Designing an antibody against a bacterial toxin

A tyrosine on a loop of this bacterial toxin lies where the heavy and light chains of the starting antibody Fv meet, in a site bordered by lysines and arginines. All structures here are predictions, and every binding outcome is inferred from them without any measurement.

Target sequence: MKYKFDYPEEKNLIIKATRGVGFEEIIEAIESGKVLDDIDHFNKRRYPNQRILIVSIKNKVYAVPYVIDKVRKVRFLKTIYPNRNLKKKYLKI

Starting design: VH: EVKLVESGGGLVKPGGSLKLSCAASGFIFSYYWMSWVRQSPEKRLEWVAEVLELPDDKYYPDTVTGRFTISRDNAKNILYLEMSSLRSEDTAMYYCTRVLETDDKIGGFDYWGQGTLVTVSA VL: DILLTQSPASLSASVGETVTITCRASENIGDELAWYQQKQGKSPQLLVYNADDLEEGVPSRFSGSGSDTQFSLKINTLQPEDFGTYYCQHYEPFTYTFGGGTKLEIK

H: and L: mark the antibody's heavy and light chains, each numbered sequentially; residues without a prefix belong to the target. Each new design is made from, and compared with, the best so far, called the working design.

What does L:E32L + L:N50E do to the starting design?

Result: A predicted loss. In CDR-L1, leucine keeps contact with Asn85 but cannot make the glutamate's hydrogen bond to Asn83. In CDR-L2, L:Glu50 forms a salt bridge with Arg84, which the asparagine only grazed. H:Lys105 also leaves Asn83, while L:Glu92 bonds to it. The new bridge apparently does not pay for this rearrangement, and both edits are dropped.

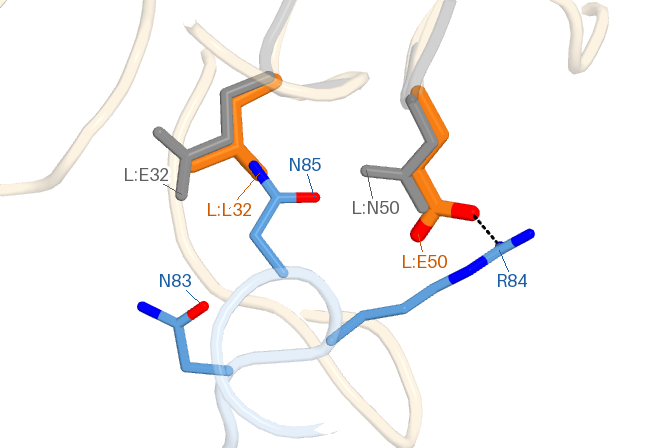
L:E32L + L:N50E near Asn83, Arg84 and Asn85, with old side chains gray, new ones orange and target residues blue. Throughout, dashed lines are the polar contacts of just the one model drawn; the description keeps to bonds found in a majority of the models.

How does L:G30Y fare in CDR-L1?

Result: No predicted change. Tyrosine packs against Asn85, which glycine hardly reaches, and L:Asp31 gains a hydrogen bond there. L:Asp53 loses its salt bridge with Arg84, so the changes may cancel. The working design stays.

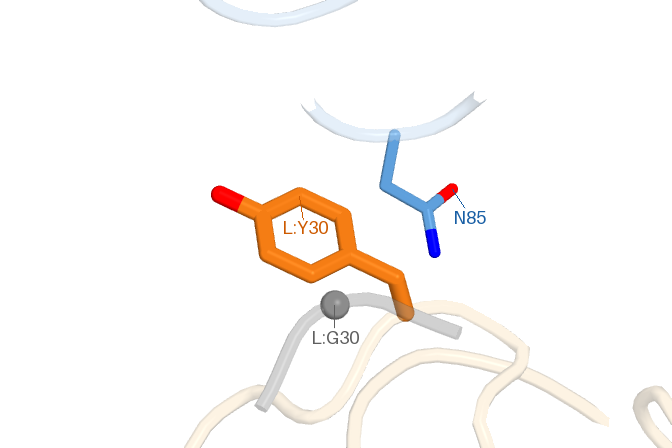
L:G30Y beside Asn85.

What follows from H:D104N + L:F94P?

Result: A large predicted loss, with no reliable placement of the antibody. In CDR-H3, H:Asp104 lay against Arg84 and bonded to it backbone to backbone. In CDR-L3, L:Phe94 packed against His41, Pro65 and Tyr81. Removing a charge beside arginine or replacing a broad ring with proline could each be responsible. Neither edit is kept.

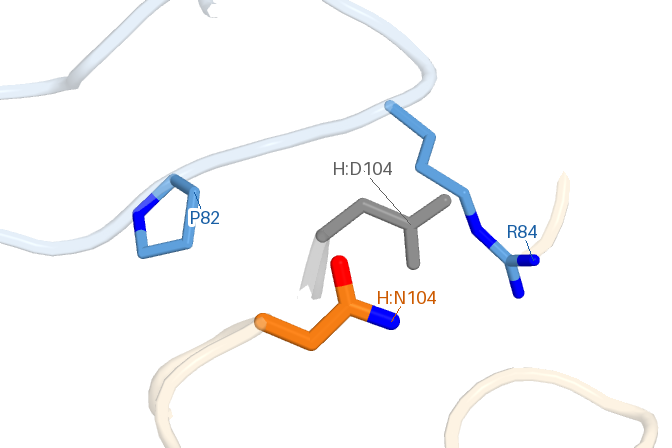
H:D104N with Pro82 and Arg84.

What happens with H:D103F in CDR-H3?

Result: The edit is computed to be neutral and is not kept. The hydrogen bond to Lys60 comes from the binder's backbone, so it survives. The ring adds packing on Lys60, but L:Phe94 loses contact with Tyr81, perhaps offsetting it.

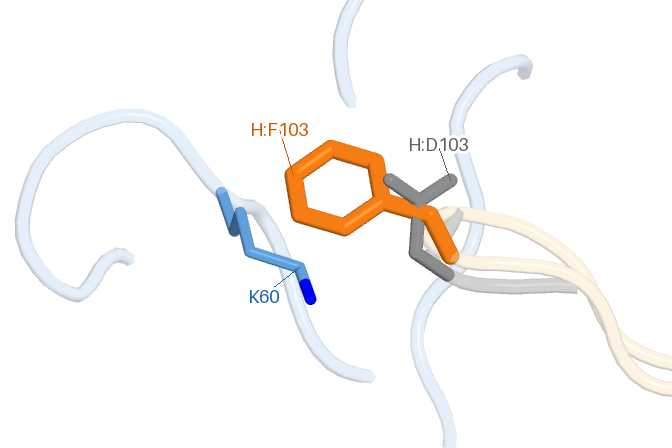
H:D103F beside Lys60.

And H:W33F + H:L54N?

Result: The pair is computed to be strongly unfavorable, leaves no dependable pose and is discarded. H:Trp33 in CDR-H1 packed against Tyr81, and H:Leu54 in CDR-H2 against Glu10 and Lys11. A smaller ring and a polar amide plausibly cover these surfaces less well, though their effects cannot be separated.

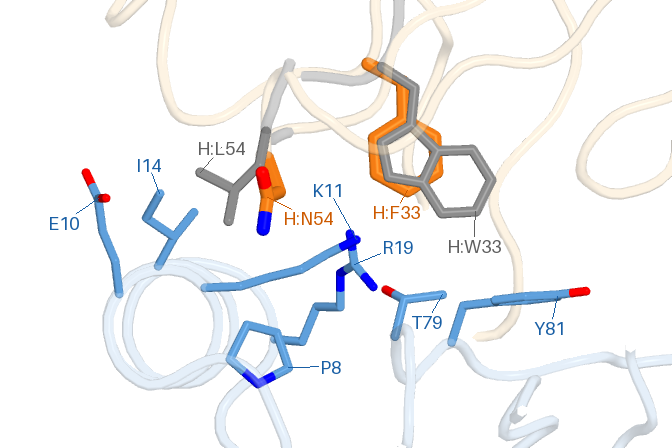
H:W33F + H:L54N with Glu10, Lys11, Thr79 and Tyr81.

How does H:L54I compare?

Result: No predicted gain or loss. Isoleucine keeps the packing on Lys11 and trades Glu10 for Pro8, suggesting that either branched hydrophobic side chain fits here. Leucine stays.

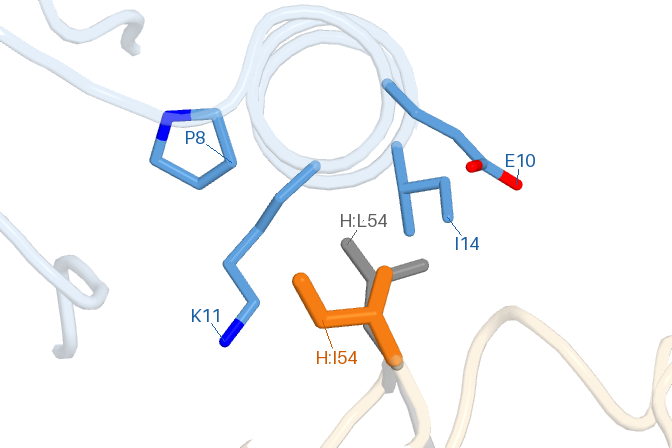
H:L54I near Pro8, Glu10 and Lys11.

What is the effect of H:E53W in CDR-H2?

Result: A large predicted loss, and no trustworthy pose. The glutamate formed salt bridges with Lys11 and Arg19 and packed against Ile14, all helical residues. Tryptophan probably fails because it brings bulk and no charge to this positive patch. The glutamate stays.

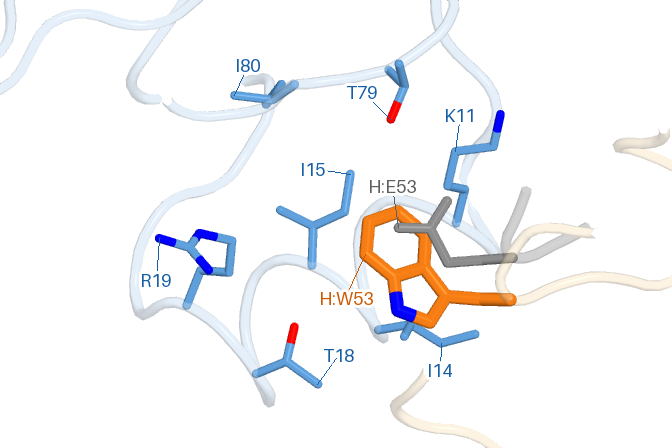
H:E53W among Lys11, Ile14, Arg19 and Thr79.

What comes of H:K58T + H:E101M + L:G30Y?

Result: A predicted gain, and this becomes the working design. H:Thr58, like the lysine before it, only brushes Tyr47. H:Met101 in CDR-H3 gives up the glutamate's salt bridge and just skims Arg19. L:Tyr30 again packs on Asn85, while H:Lys105 leaves Asn83 and sits near the like charge of Arg84. The tyrosine was neutral alone, so the heavy-chain edits or the combination probably matter, but the contacts do not explain the gain.

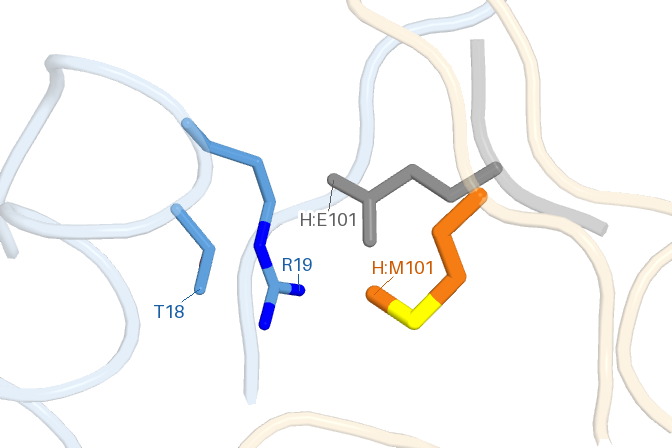
H:E101M near Thr18 and Arg19.

Where does H:S30T + L:D31S + L:F94L lead?

Result: To a large predicted loss, so none is kept. H:Thr30, like the serine, scarcely meets Ile14. L:Ser31 bonds to Lys88 but loses the aspartate's salt bridge with Arg84 and hydrogen bond to Asn85. L:Leu94 only grazes His41, Pro65 and Tyr81, where phenylalanine packed. The light-chain edits are the likelier causes.

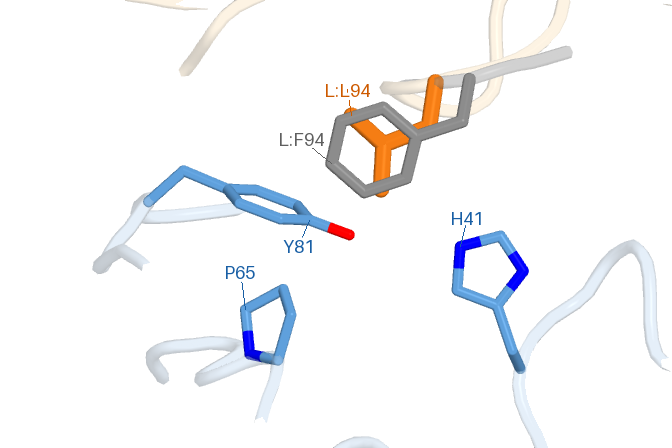
L:F94L facing His41, Pro65 and Tyr81.

What about H:T58A + H:Y59N + H:I106K?

Result: These edits are computed to be strongly unfavorable, give no credible complex and are dropped. H:Thr58 made little contact, but H:Tyr59 in CDR-H2 packed on His41, Tyr47 and Gln50 and hydrogen-bonded to Gln50. H:Ile106 in CDR-H3 packed on Tyr81. Asparagine probably cannot span the tyrosine's surface, and lysine puts a charge into a nonpolar contact.

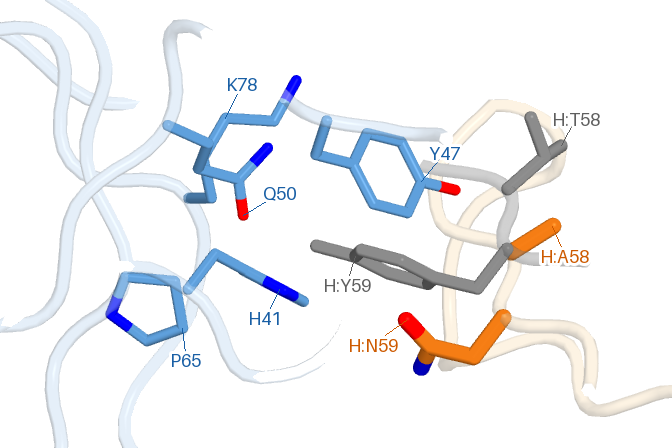
H:T58A + H:Y59N with His41, Tyr47 and Gln50.

How does CDR-H1 respond to H:Y31N?

Result: With a predicted loss. Tyrosine packs against both Ile14 and Thr18, whereas asparagine reaches only Thr18. The larger ring seems to cover this helix face better, and it stays.

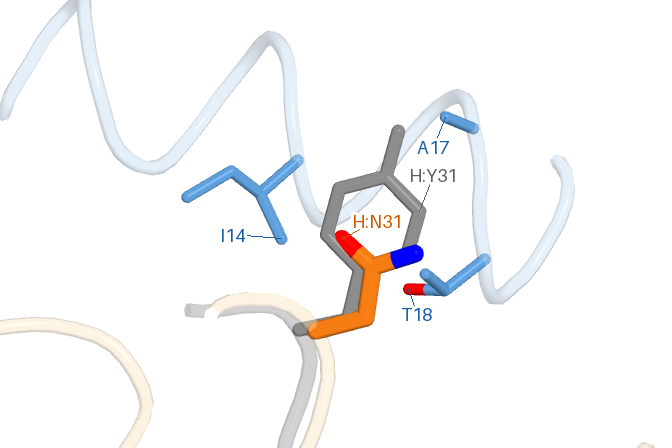
H:Y31N beside Ile14, Ala17 and Thr18.

What does H:D103G + H:I106L + L:E92R bring?

Result: A large predicted loss, and the set is discarded. H:Leu106 still packs on Tyr81 and L:Arg92 on Phe42, but H:Gly103 loses the backbone bond to Lys60. Neighboring H:Asp104 loses both its backbone bond and its salt bridge to Arg84. Glycine may loosen CDR-H3, and an added arginine may suit this basic site poorly.

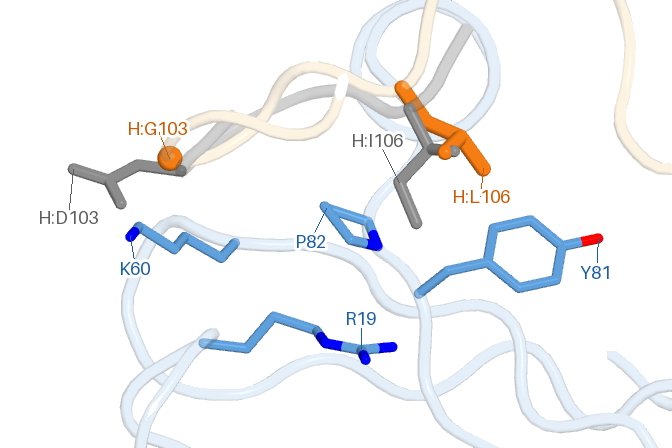
H:D103G + H:I106L with Lys60, Tyr81 and Pro82.

How does H:D57S play out in CDR-H2?

Result: The edit is computed to be favorable and joins the working design. Serine replaces the salt bridges to Lys11 and Lys78 with hydrogen bonds. H:Asp56 now forms a bridge with Lys11, and H:Glu53 gains a hydrogen bond to Thr79. A small neutral residue may let this acid-rich loop settle more comfortably.

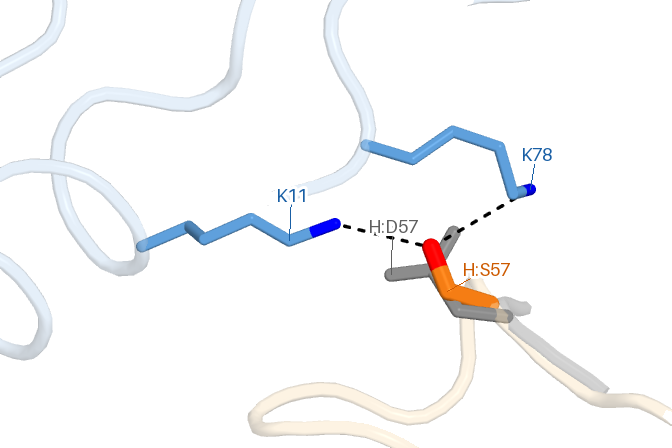
H:D57S with Lys11 and Lys78.

What happens under H:D56I + L:Y30E + L:F94W?

Result: A large predicted loss, with no convincing pose, so the working design stands. Isoleucine cannot reproduce the salt bridge from H:Asp56 to Lys11. Glutamate removes the ring that packed on Asn85, and tryptophan may be too bulky where L:Phe94 met Pro65. Any of these could contribute.

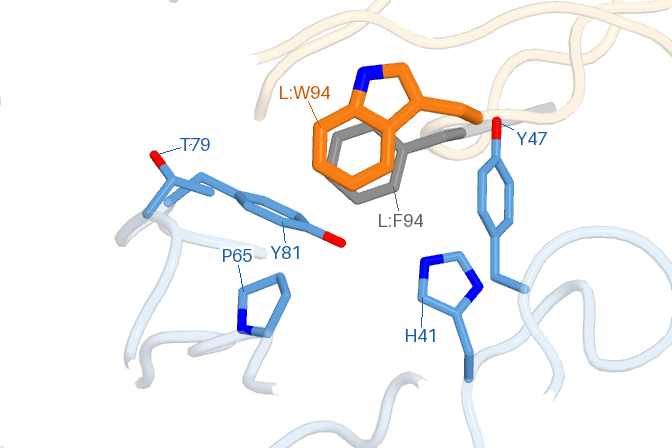
L:F94W near His41, Pro65 and Tyr81.

What does L:D31N do by itself?

Result: It is computed to be strongly unfavorable and is dropped. Asparagine keeps the aspartate's shape and its hydrogen bond to Asn85, but loses the salt bridge with Arg84. L:Asp53 takes up a bridge to Arg84 without rescuing the design, and heavy-chain contacts with Pro8, Arg19 and Thr79 disappear. Together with the design carrying serine here, this suggests that the negative charge matters at this particular position.

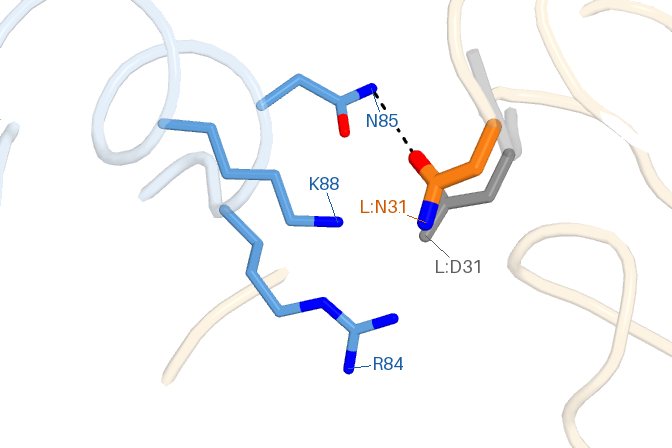
L:D31N with Arg84, Asn85 and Lys88.

How does H:W33T + H:M101V + H:D104M turn out?

Result: A large predicted loss, and nothing is carried forward. H:Thr33 loses the tryptophan's packing on Thr79 and Tyr81, and H:Val101 loses the contact methionine now makes with Arg19. H:Met104 still lies against Arg84, but without the salt bridge or backbone bond. Shorter side chains and the missing charge are plausible causes that this design cannot separate.

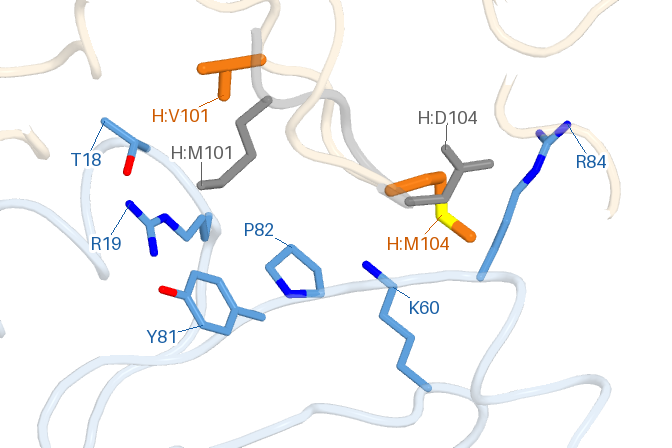
H:M101V + H:D104M with Arg19, Pro82 and Arg84.

What results from H:P55N + L:D53S?

Result: A predicted gain, making this the working design. Position H:55 in CDR-H2 has no lasting target contact before or after, and L:Ser53 in CDR-L2 gives up only a faint touch on Arg84. H:Asp56 gains packing on Phe76, while H:Ser57 loses its hydrogen bond to Lys78. Replacing proline may let the loop adjust, but the contacts offer no clear explanation.

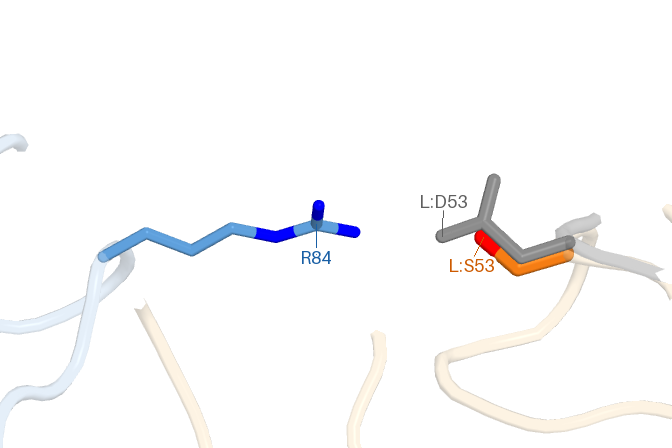
L:D53S near Arg84.

What is the outcome of H:K105N + L:Y30L + L:E92S?

Result: The set is computed to be neutral and is not adopted. H:Asn105 bonds to Asn83 and packs on Arg84, which lysine only skirted. L:Leu30 keeps the packing on Asn85, and position L:92 has no stable contact either way. H:Ser57 loses its bond to Lys11, possibly cancelling any benefit.

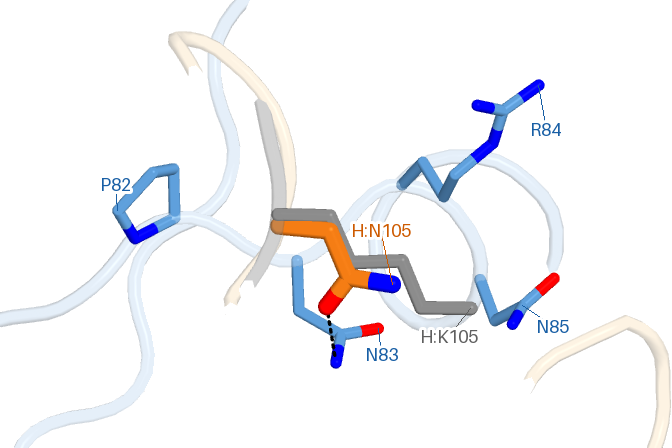
H:K105N with Asn83, Arg84 and Asn85.

The best design overall carries H:P55N + H:D57S + H:K58T + H:E101M + L:G30Y + L:D53S. It shows a large predicted gain over the start, and its interface is modelled with confidence.

Final design: VH: EVKLVESGGGLVKPGGSLKLSCAASGFIFSYYWMSWVRQSPEKRLEWVAEVLELNDSTYYPDTVTGRFTISRDNAKNILYLEMSSLRSEDTAMYYCTRVLMTDDKIGGFDYWGQGTLVTVSA VL: DILLTQSPASLSASVGETVTITCRASENIYDELAWYQQKQGKSPQLLVYNADSLEEGVPSRFSGSGSDTQFSLKINTLQPEDFGTYYCQHYEPFTYTFGGGTKLEIK

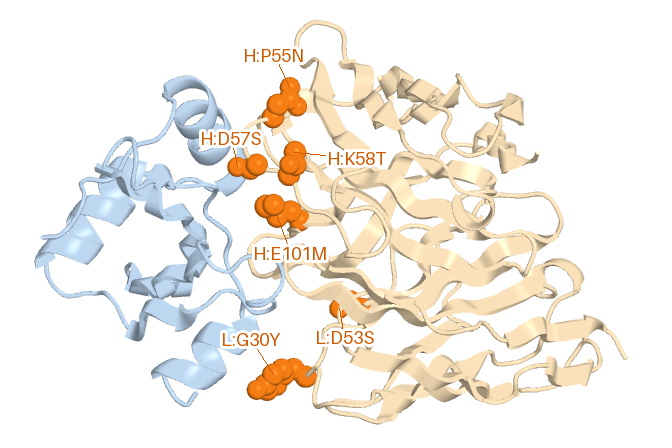
The final complex, with the target pale blue, the binder pale orange and side chains that differ from the start shown as orange spheres.

The predictions favor acids at particular positions facing this basic target. Single edits give the clearest support to L:Asp31, paired with Arg84, and H:Glu53, paired with Arg19 in the final model. H:Asp104 at Arg84 and H:Asp56 at Lys11 also look worth keeping, though they were changed only alongside other edits. More acid is not always favored: serine does better at H:57, and designs with predicted gains also shed acids at H:101 and L:53.

The predictions also favor broad nonpolar surfaces, with H:Tyr31 on the helix around Thr18 and a branched hydrophobic residue at H:54 against Lys11. Evidence from combined edits supports H:Trp33, H:Ile106 and L:Phe94 around Tyr81, and H:Tyr59 against Tyr47 and Gln50. Positions H:103 and L:30 tolerate some variety, provided, it seems, that CDR-H3 keeps its backbone bonds to Lys60 and Arg84. The changes to avoid are neutralizing the key acids, putting bulk at H:53, shrinking the aromatic contacts and replacing L:Phe94, where every substitution tried came with a large predicted loss.